# Fitting a minibinder to a sulfur carrier protein

The starting design is a 72-residue minibinder that lays its second and third helices against the molybdopterin synthase sulfur carrier subunit from Pseudomonadota.

Target: MLSLVYFAWVREAIGRDEERIERPAPGTTVAALIAALAARGGAYAEAFGQPDKLRAALDQRFVPLDSPIGEARELAIFPPVTGG

Starting design: SEEEEEERILNDMADYVEEQVEALGGDEWLKELIEVARELVKDAGDRRARRLARILLRILYNYVEEERERAR

Here is the predicted structure of the unmutated complex.
């Protein structure tokens, strides 16, 4: 299982603080997982439709979006800076 | 109480992280996340808000510690 944790307006848009999902296929990147979440539609499409602007942390460390999820247990997703 | 003690610990951690972010150049994205963490700490009587605050502050703490190592 992989825990997803949502912050700021992402958390508000989705209406969840966190959720658990089955681990994605080996080699799946953070960006690929975000795209799969966006494909759910609705609030997920709105929150994750522009993944290049999101930031992510695996096991409480910031990583580039092209990082593989690997064996991480937790993925935190952050919205873009409102001023930037 | 345990809630008051954890709130103090989380506020101390937020203060430390904020100090380090300022020392690193005051990145506005990081400052915004610190404010998100402080709002979650204000709701720390809510068990979920407390958990989120801990997670966010640890992410920020890990980041500032890594940047400090890189700068030395």
């Amino acid at each position: 299982m992989l825990s997803l944790v949502y912050f700021a307006w992402v958390r508000e848009a989705i209406g969840r603080d966190e959720e658990r999902i089955e681990r994605p296929a080996p080699g799946t990147t953070v960006a690929a997982l975000i795209a799969a979440l966006a494909a759910r539609g609705g609030a997920y499409a709105e929150a994750f439709g522009q993944p290049d602007k999101l930031r992510a942390a695996l096991d409480q460390r910031f990583v580039p979006l092209d990082s593989p999820i690997g064996e991480a247990r937790e993925l935190a997703i952050f919205p873009p800076v409102t001023g930037g | 109480s345990e809630e008051e003690e954890e709130e103090r610990i989380l506020n101390d951690m937020a203060d430390y992280v904020e100090e380090q972010v300022e020392a690193l150049g005051g990145d506005e994205w990081l400052k915004e996340l610190i404010e998100v963490a402080r709002e979650l700490v204000k709701d720390a009587g809510d068990r979920r808000a407390r958990r989120l605050a801990r997670i966010l502050l640890r992410i920020l703490y890990n980041y500032v510690e890594e940047e400090r190592e890189r700068a030395r």

The binder's Trp29 and a row of leucines and isoleucines cover the target's Phe7, Phe62 and Phe78, while salt bridges reach target Asp17, Glu18 and Arg61. All structures and binding outcomes here are computational estimates, with no measurements behind them.

Every swap is in the binder. Each design is built from and compared with the current lead, initially the starting design, and its swaps carry forward only if it ranks higher.

## The aromatic face and its rim

Q: What comes of tryptophan 29 to tyrosine, lysine 42 to arginine and alanine 71 to leucine?

A: The design ranks about the same. The smaller ring leaves target Phe62 and Phe78 but keeps Arg55, Val81 and a hydrogen bond to Pro79's backbone. Positions 42 and 71 lie off the interface.

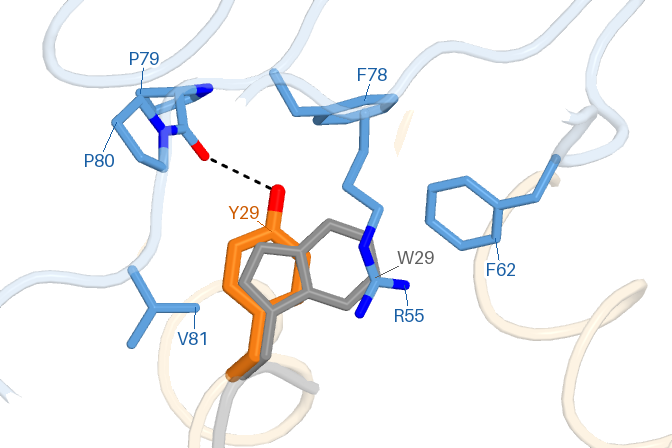
Tryptophan 29 (gray) to tyrosine (orange), with target Arg55, Phe62, Phe78, Pro79 and Val81 (blue). Each close-up shows one of several predicted models, with close polar atoms joined by dashes; the text follows the consensus of the predictions, so the two can differ.

Q: How about leucine 33 to alanine with asparagine 62 to tyrosine?

A: This is expected to be a weaker binder. Alanine cannot reach target Phe78, and tyrosine trades a hydrogen bond to target Gln60's backbone for packing against Gln60 and Arg61. Either loss could matter.

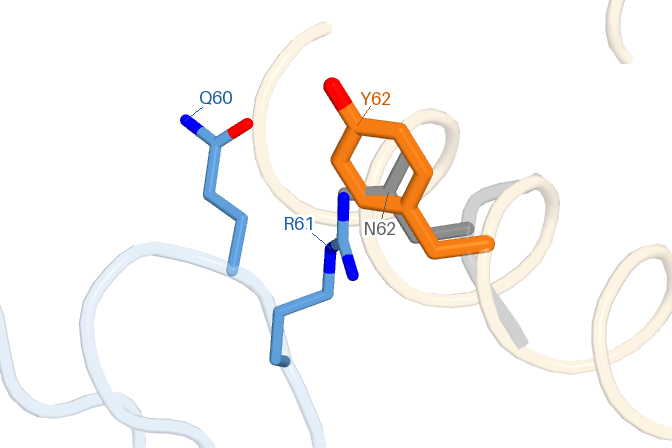
Asparagine 62 to tyrosine, beside target Gln60 and Arg61.

Q: What if tryptophan 29 to tyrosine accompanies tyrosine 63 to histidine and arginine 72 to glutamine?

A: Predicted binding holds steady. Tyr29 again hydrogen-bonds to target Pro79, His63 keeps a ring against target Phe62, and position 72 makes no lasting contact.

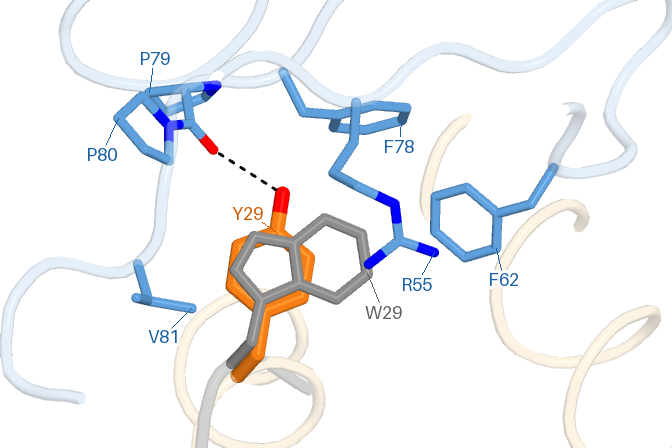
Tryptophan 29 to tyrosine, near target Arg55, Pro79, Pro80 and Val81.

Q: And tryptophan 29 to valine, leucine 33 to lysine and leucine 56 to tyrosine?

A: The design ranks lower. All three positions lose target Phe78, and Val29, whose side chain cannot hydrogen-bond, retains only target Val81.

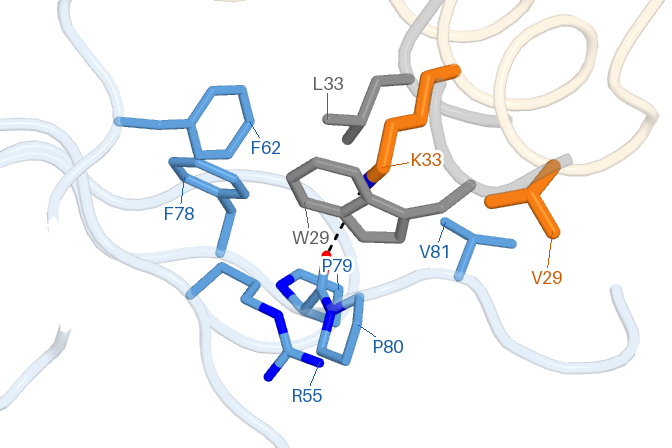
Tryptophan 29 to valine and leucine 33 to lysine, with target Phe62, Phe78 and Val81.

Q: What do leucine 40 to phenylalanine and glutamate 66 to aspartate do?

A: The ranking is essentially unchanged. Phe40 keeps target Phe7 and adds Arg11, while the shorter acid still forms the salt bridge with target Arg61.

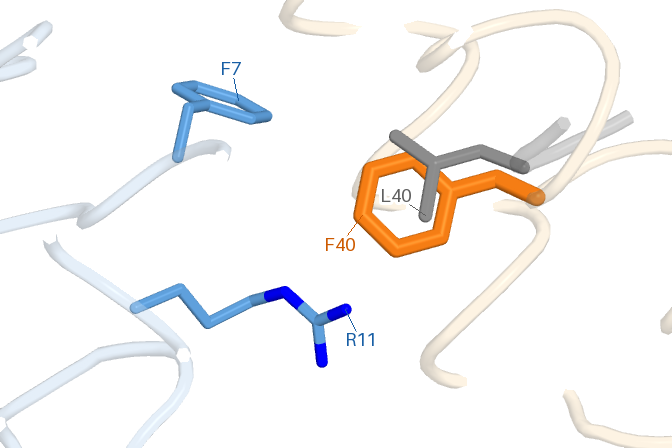
Leucine 40 to phenylalanine, beside target Phe7 and Arg11.

Q: How does tryptophan 29 to leucine fare with glutamate 66 to tryptophan?

A: The pair is predicted to destabilize the complex. Leu29 touches only target Val81, and the uncharged Trp66 forfeits the bridge to target Arg61.

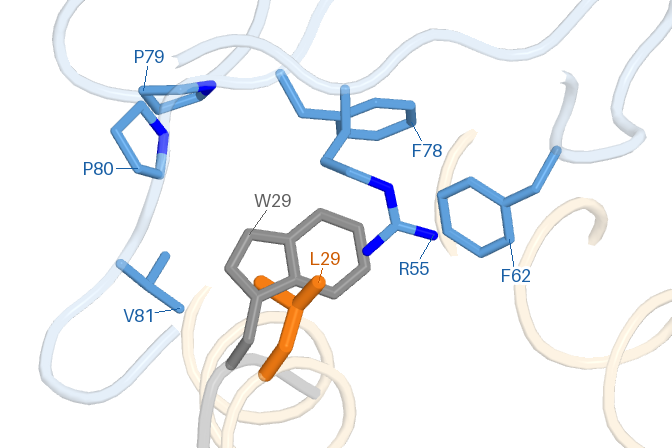
Tryptophan 29 to leucine, with target Arg55, Phe62, Pro79 and Val81.

## The central strands and the target's tail

Q: What follows from arginine 48 to lysine and isoleucine 59 to leucine?

A: Binding is less likely, by the model. Lys48 touches target Asp17 without the former salt bridge. Leu59 keeps its neighbors and adds target Arg61, while binder Trp29 loses target Phe78 and the Pro79 hydrogen bond.

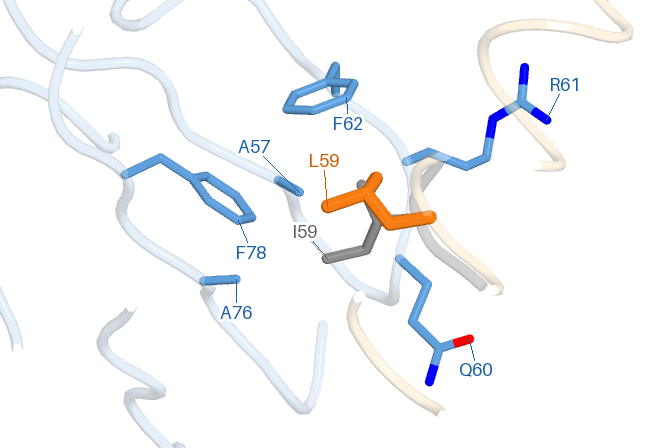
Isoleucine 59 to leucine, among target Ala57, Gln60, Arg61, Phe62 and Phe78.

Q: What about valine 36 to methionine with arginine 58 to leucine?

A: This ranks lower. Met36 packs against target Ala8, which valine only grazes, and Val81; Leu58 stays on target Gln60. Binder Trp29 loses its hydrogen bond, perhaps because the long methionine crowds the target's tail.

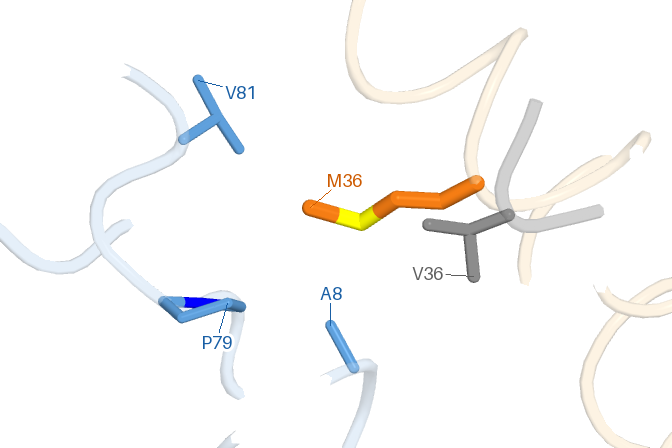
Valine 36 to methionine, near target Ala8, Pro79 and Val81.

Q: Where do glutamate 32 to asparagine and leucine 60 to tyrosine leave the design?

A: It is expected to bind more weakly. The shorter Asn32 rests on target Val81 instead of hydrogen-bonding to Thr82's backbone, and Tyr60 loses contact with target Phe62.

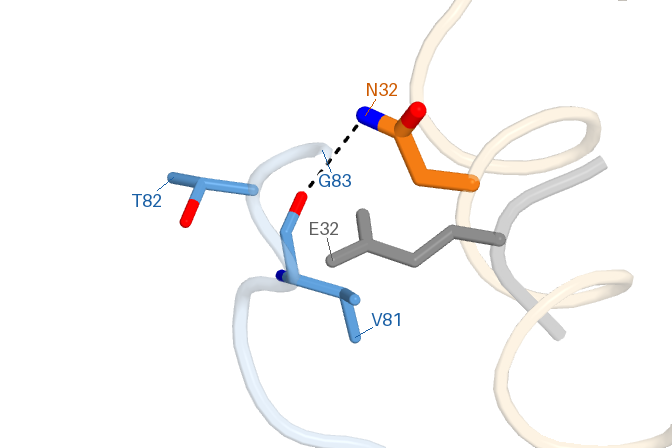
Glutamate 32 to asparagine, beside target Val81 and Thr82.

Q: And glutamate 32 to glutamine, isoleucine 55 to threonine and leucine 56 to tyrosine?

A: Together they rank lower. Gln32 loses the bond to target Thr82, and the smaller Thr55 gives up target Val5 and Glu74. Tyr56 keeps both target phenylalanines, but binder Leu52 slips off Phe7.

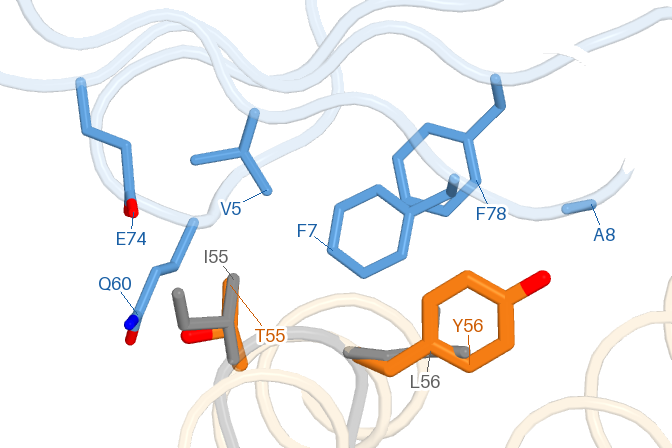
Isoleucine 55 to threonine and leucine 56 to tyrosine, with target Val5, Phe7, Glu74 and Phe78.

Q: What happens with leucine 40 to alanine and isoleucine 59 to valine?

A: The complex is predicted to be less stable. Ala40 falls short of target Phe7. Val59 retains its partners, though binder Trp29 loses target Phe78 and the Pro79 bond.

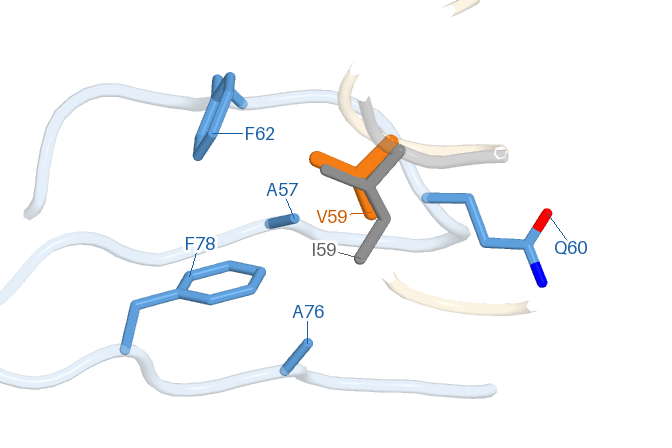
Isoleucine 59 to valine, among target Ala57, Gln60, Phe62 and Phe78.

Q: How about isoleucine 59 to threonine with tyrosine 63 to histidine?

A: This design ranks higher and becomes the current lead. Thr59 leaves target Ala57 and Phe78, keeps Gln60 and Phe62, and adds Arg61. Binder His63 stays on target Phe62, now joined by binder Leu33.

A small polar side chain may suit position 59's polar neighbors, though neither swap is tested alone. Binder Trp29 loses target Phe78 and the Pro79 bond here too, so those losses alone cannot explain the earlier setbacks.

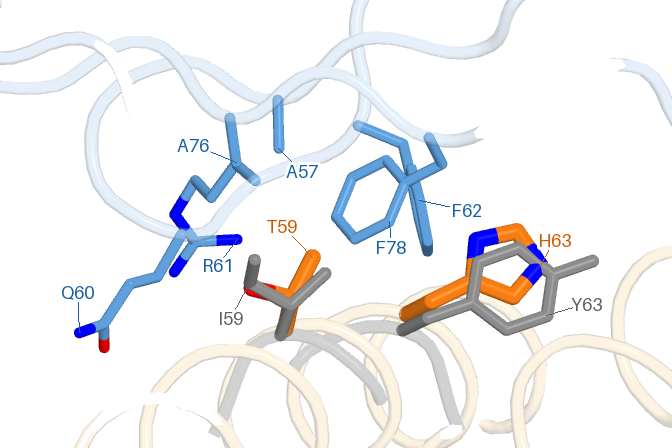
Isoleucine 59 to threonine and tyrosine 63 to histidine, with target Gln60, Arg61 and Phe62.

## The acidic patch and the interface edges

Q: What comes of arginine 48 to serine and leucine 52 to arginine?

A: The result is expected to be a stronger binder and takes over as the current lead. Ser48 hydrogen-bonds to target Asp17, which Arg48 only brushes in the previous lead. Arg52 forms a salt bridge with that aspartate and lies along target Val5 and Phe7. These contacts apparently outweigh the like charge of nearby target Arg11.

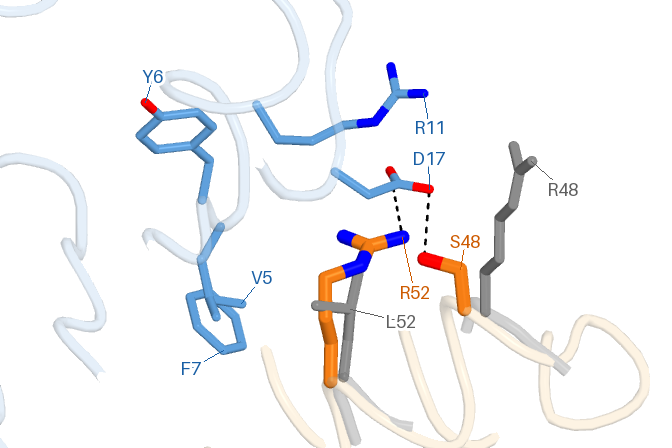
Arginine 48 to serine and leucine 52 to arginine, with target Val5, Phe7, Arg11 and Asp17.

Q: What do arginine 52 to phenylalanine and threonine 59 to glutamate do?

A: The design is far less likely to bind, by the model. No reliable bound arrangement emerges, so contacts cannot explain it. Removing target Asp17's charged partner and placing an acid near the aromatic face are both plausible causes.

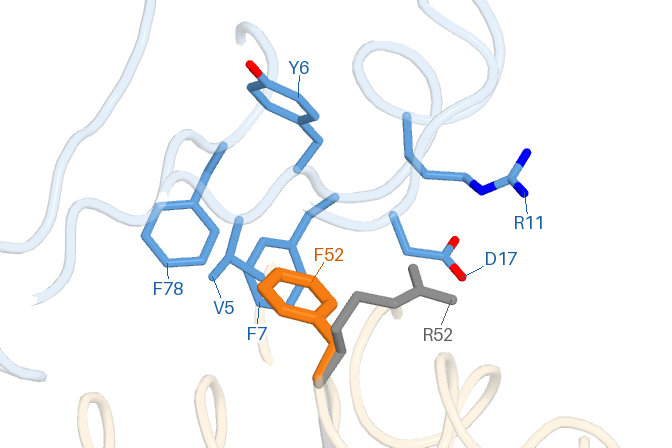
Arginine 52 to phenylalanine, overlaid on the earlier design's pose, near target Phe7, Arg11 and Asp17.

Q: And glutamate 32 to aspartate, arginine 51 to phenylalanine and asparagine 62 to serine?

A: The trio ranks lower. Asp32 still meets target Val81, but Phe51 cannot form the salt bridge to target Glu18, and Ser62 loses the bond to target Gln60's backbone. Binder Val36 also leaves target Ala8.

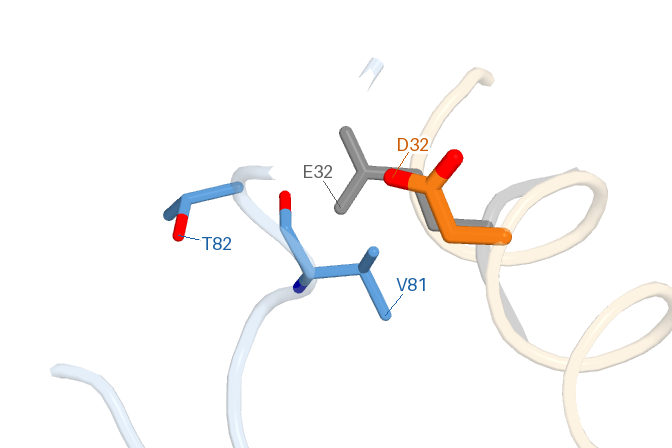
Glutamate 32 to aspartate, beside target Val81 and Thr82.

Q: How does leucine 40 to alanine fare with arginine 58 to glutamate?

A: Weaker binding is predicted. Glu58 stays against target Gln60 and binder Arg52 gains target Arg11, but Ala40 loses target Phe7. Both designs containing Ala40 rank lower, suggesting that this packing matters.

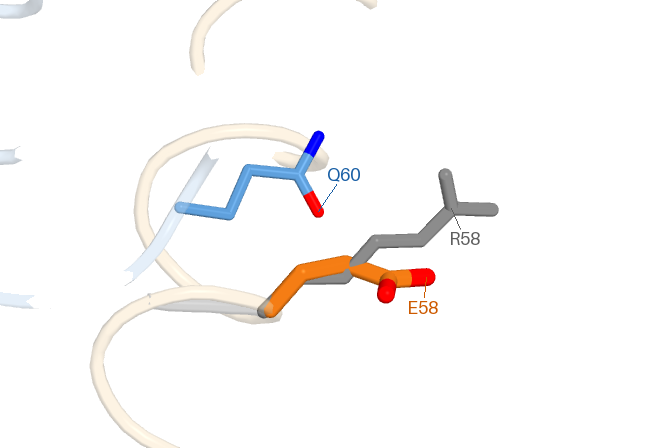
Arginine 58 to glutamate, beside target Gln60.

Q: What about aspartate 12 to alanine, valine 36 to isoleucine and alanine 71 to leucine?

A: These swaps are predicted to stabilize the complex and join the current lead. Ile36, one carbon larger, keeps target Ala8 and reaches Pro79. That is the only visible gain, but positions 12 and 71, both off the interface, could contribute indirectly.

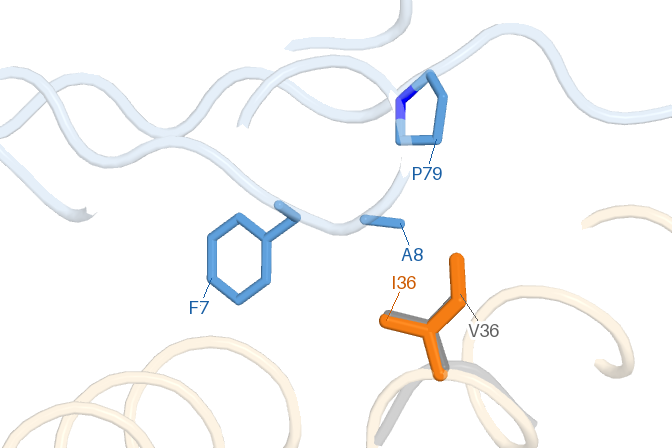
Valine 36 to isoleucine, near target Phe7, Ala8 and Pro79.

Q: What follows from leucine 40 to isoleucine, arginine 51 to isoleucine and arginine 52 to methionine?

A: The design ranks far lower. Ile40 and Met52 preserve their packing, but Ile51 disengages, and the salt bridges to target Asp17, Glu18 and Glu74 vanish. Binder Glu32 and Ile36 also lose target Thr82 and Pro79, respectively. Packing seems a poor substitute for charge here.

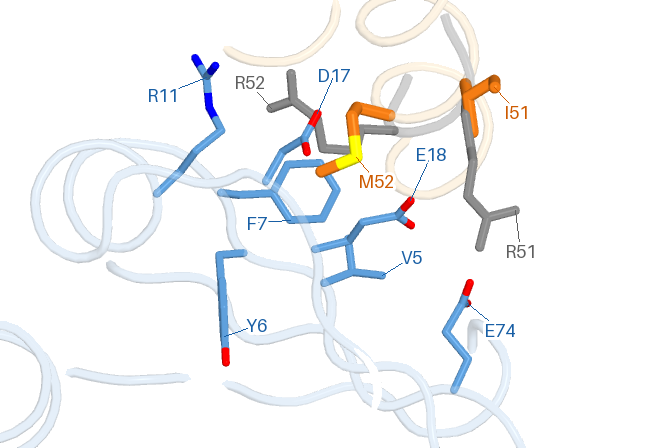
Arginine 51 to isoleucine and arginine 52 to methionine, with target Phe7, Asp17, Glu18 and Glu74.

## The whole interface

The best design carries Ala12, Ile36, Ser48, Arg52, Thr59, His63 and Leu71, and it ranks far higher than the start, with a confidently predicted interface.

Final design: SEEEEEERILNAMADYVEEQVEALGGDEWLKELIEIARELVKDAGDRSARRRARILLRTLYNHVEEERERLR

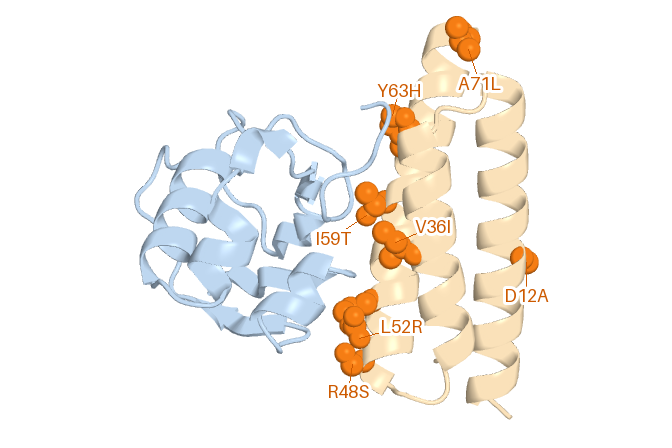
The final complex, with the target pale blue, the binder pale orange and the changed side chains as orange spheres.

The predictions favor hydrophobic cover over the target's Phe7, Phe62 and Phe78, supplied by binder Trp29, Leu33, Leu40, Ile55, Leu56 and Leu60. Position 29 appears to need an aromatic ring, either tryptophan or tyrosine. Nearby, the favored combination has isoleucine at 36, threonine at 59 and histidine at 63.

Around that core, they favor matched polar partners: binder Ser48, Arg51 and Arg52 facing the target's acidic patch, an acid at 66 for target Arg61, and binder Glu32 and Asn62 hydrogen-bonding to the target's backbone.

Because swaps come in groups, individual roles remain inferences. Still, the predictions argue against alanine at 33 or 40, aliphatic residues at 29, tyrosine at 56 or 60, shorter side chains at 32, and especially hydrophobic replacements for the arginines at 51 and 52.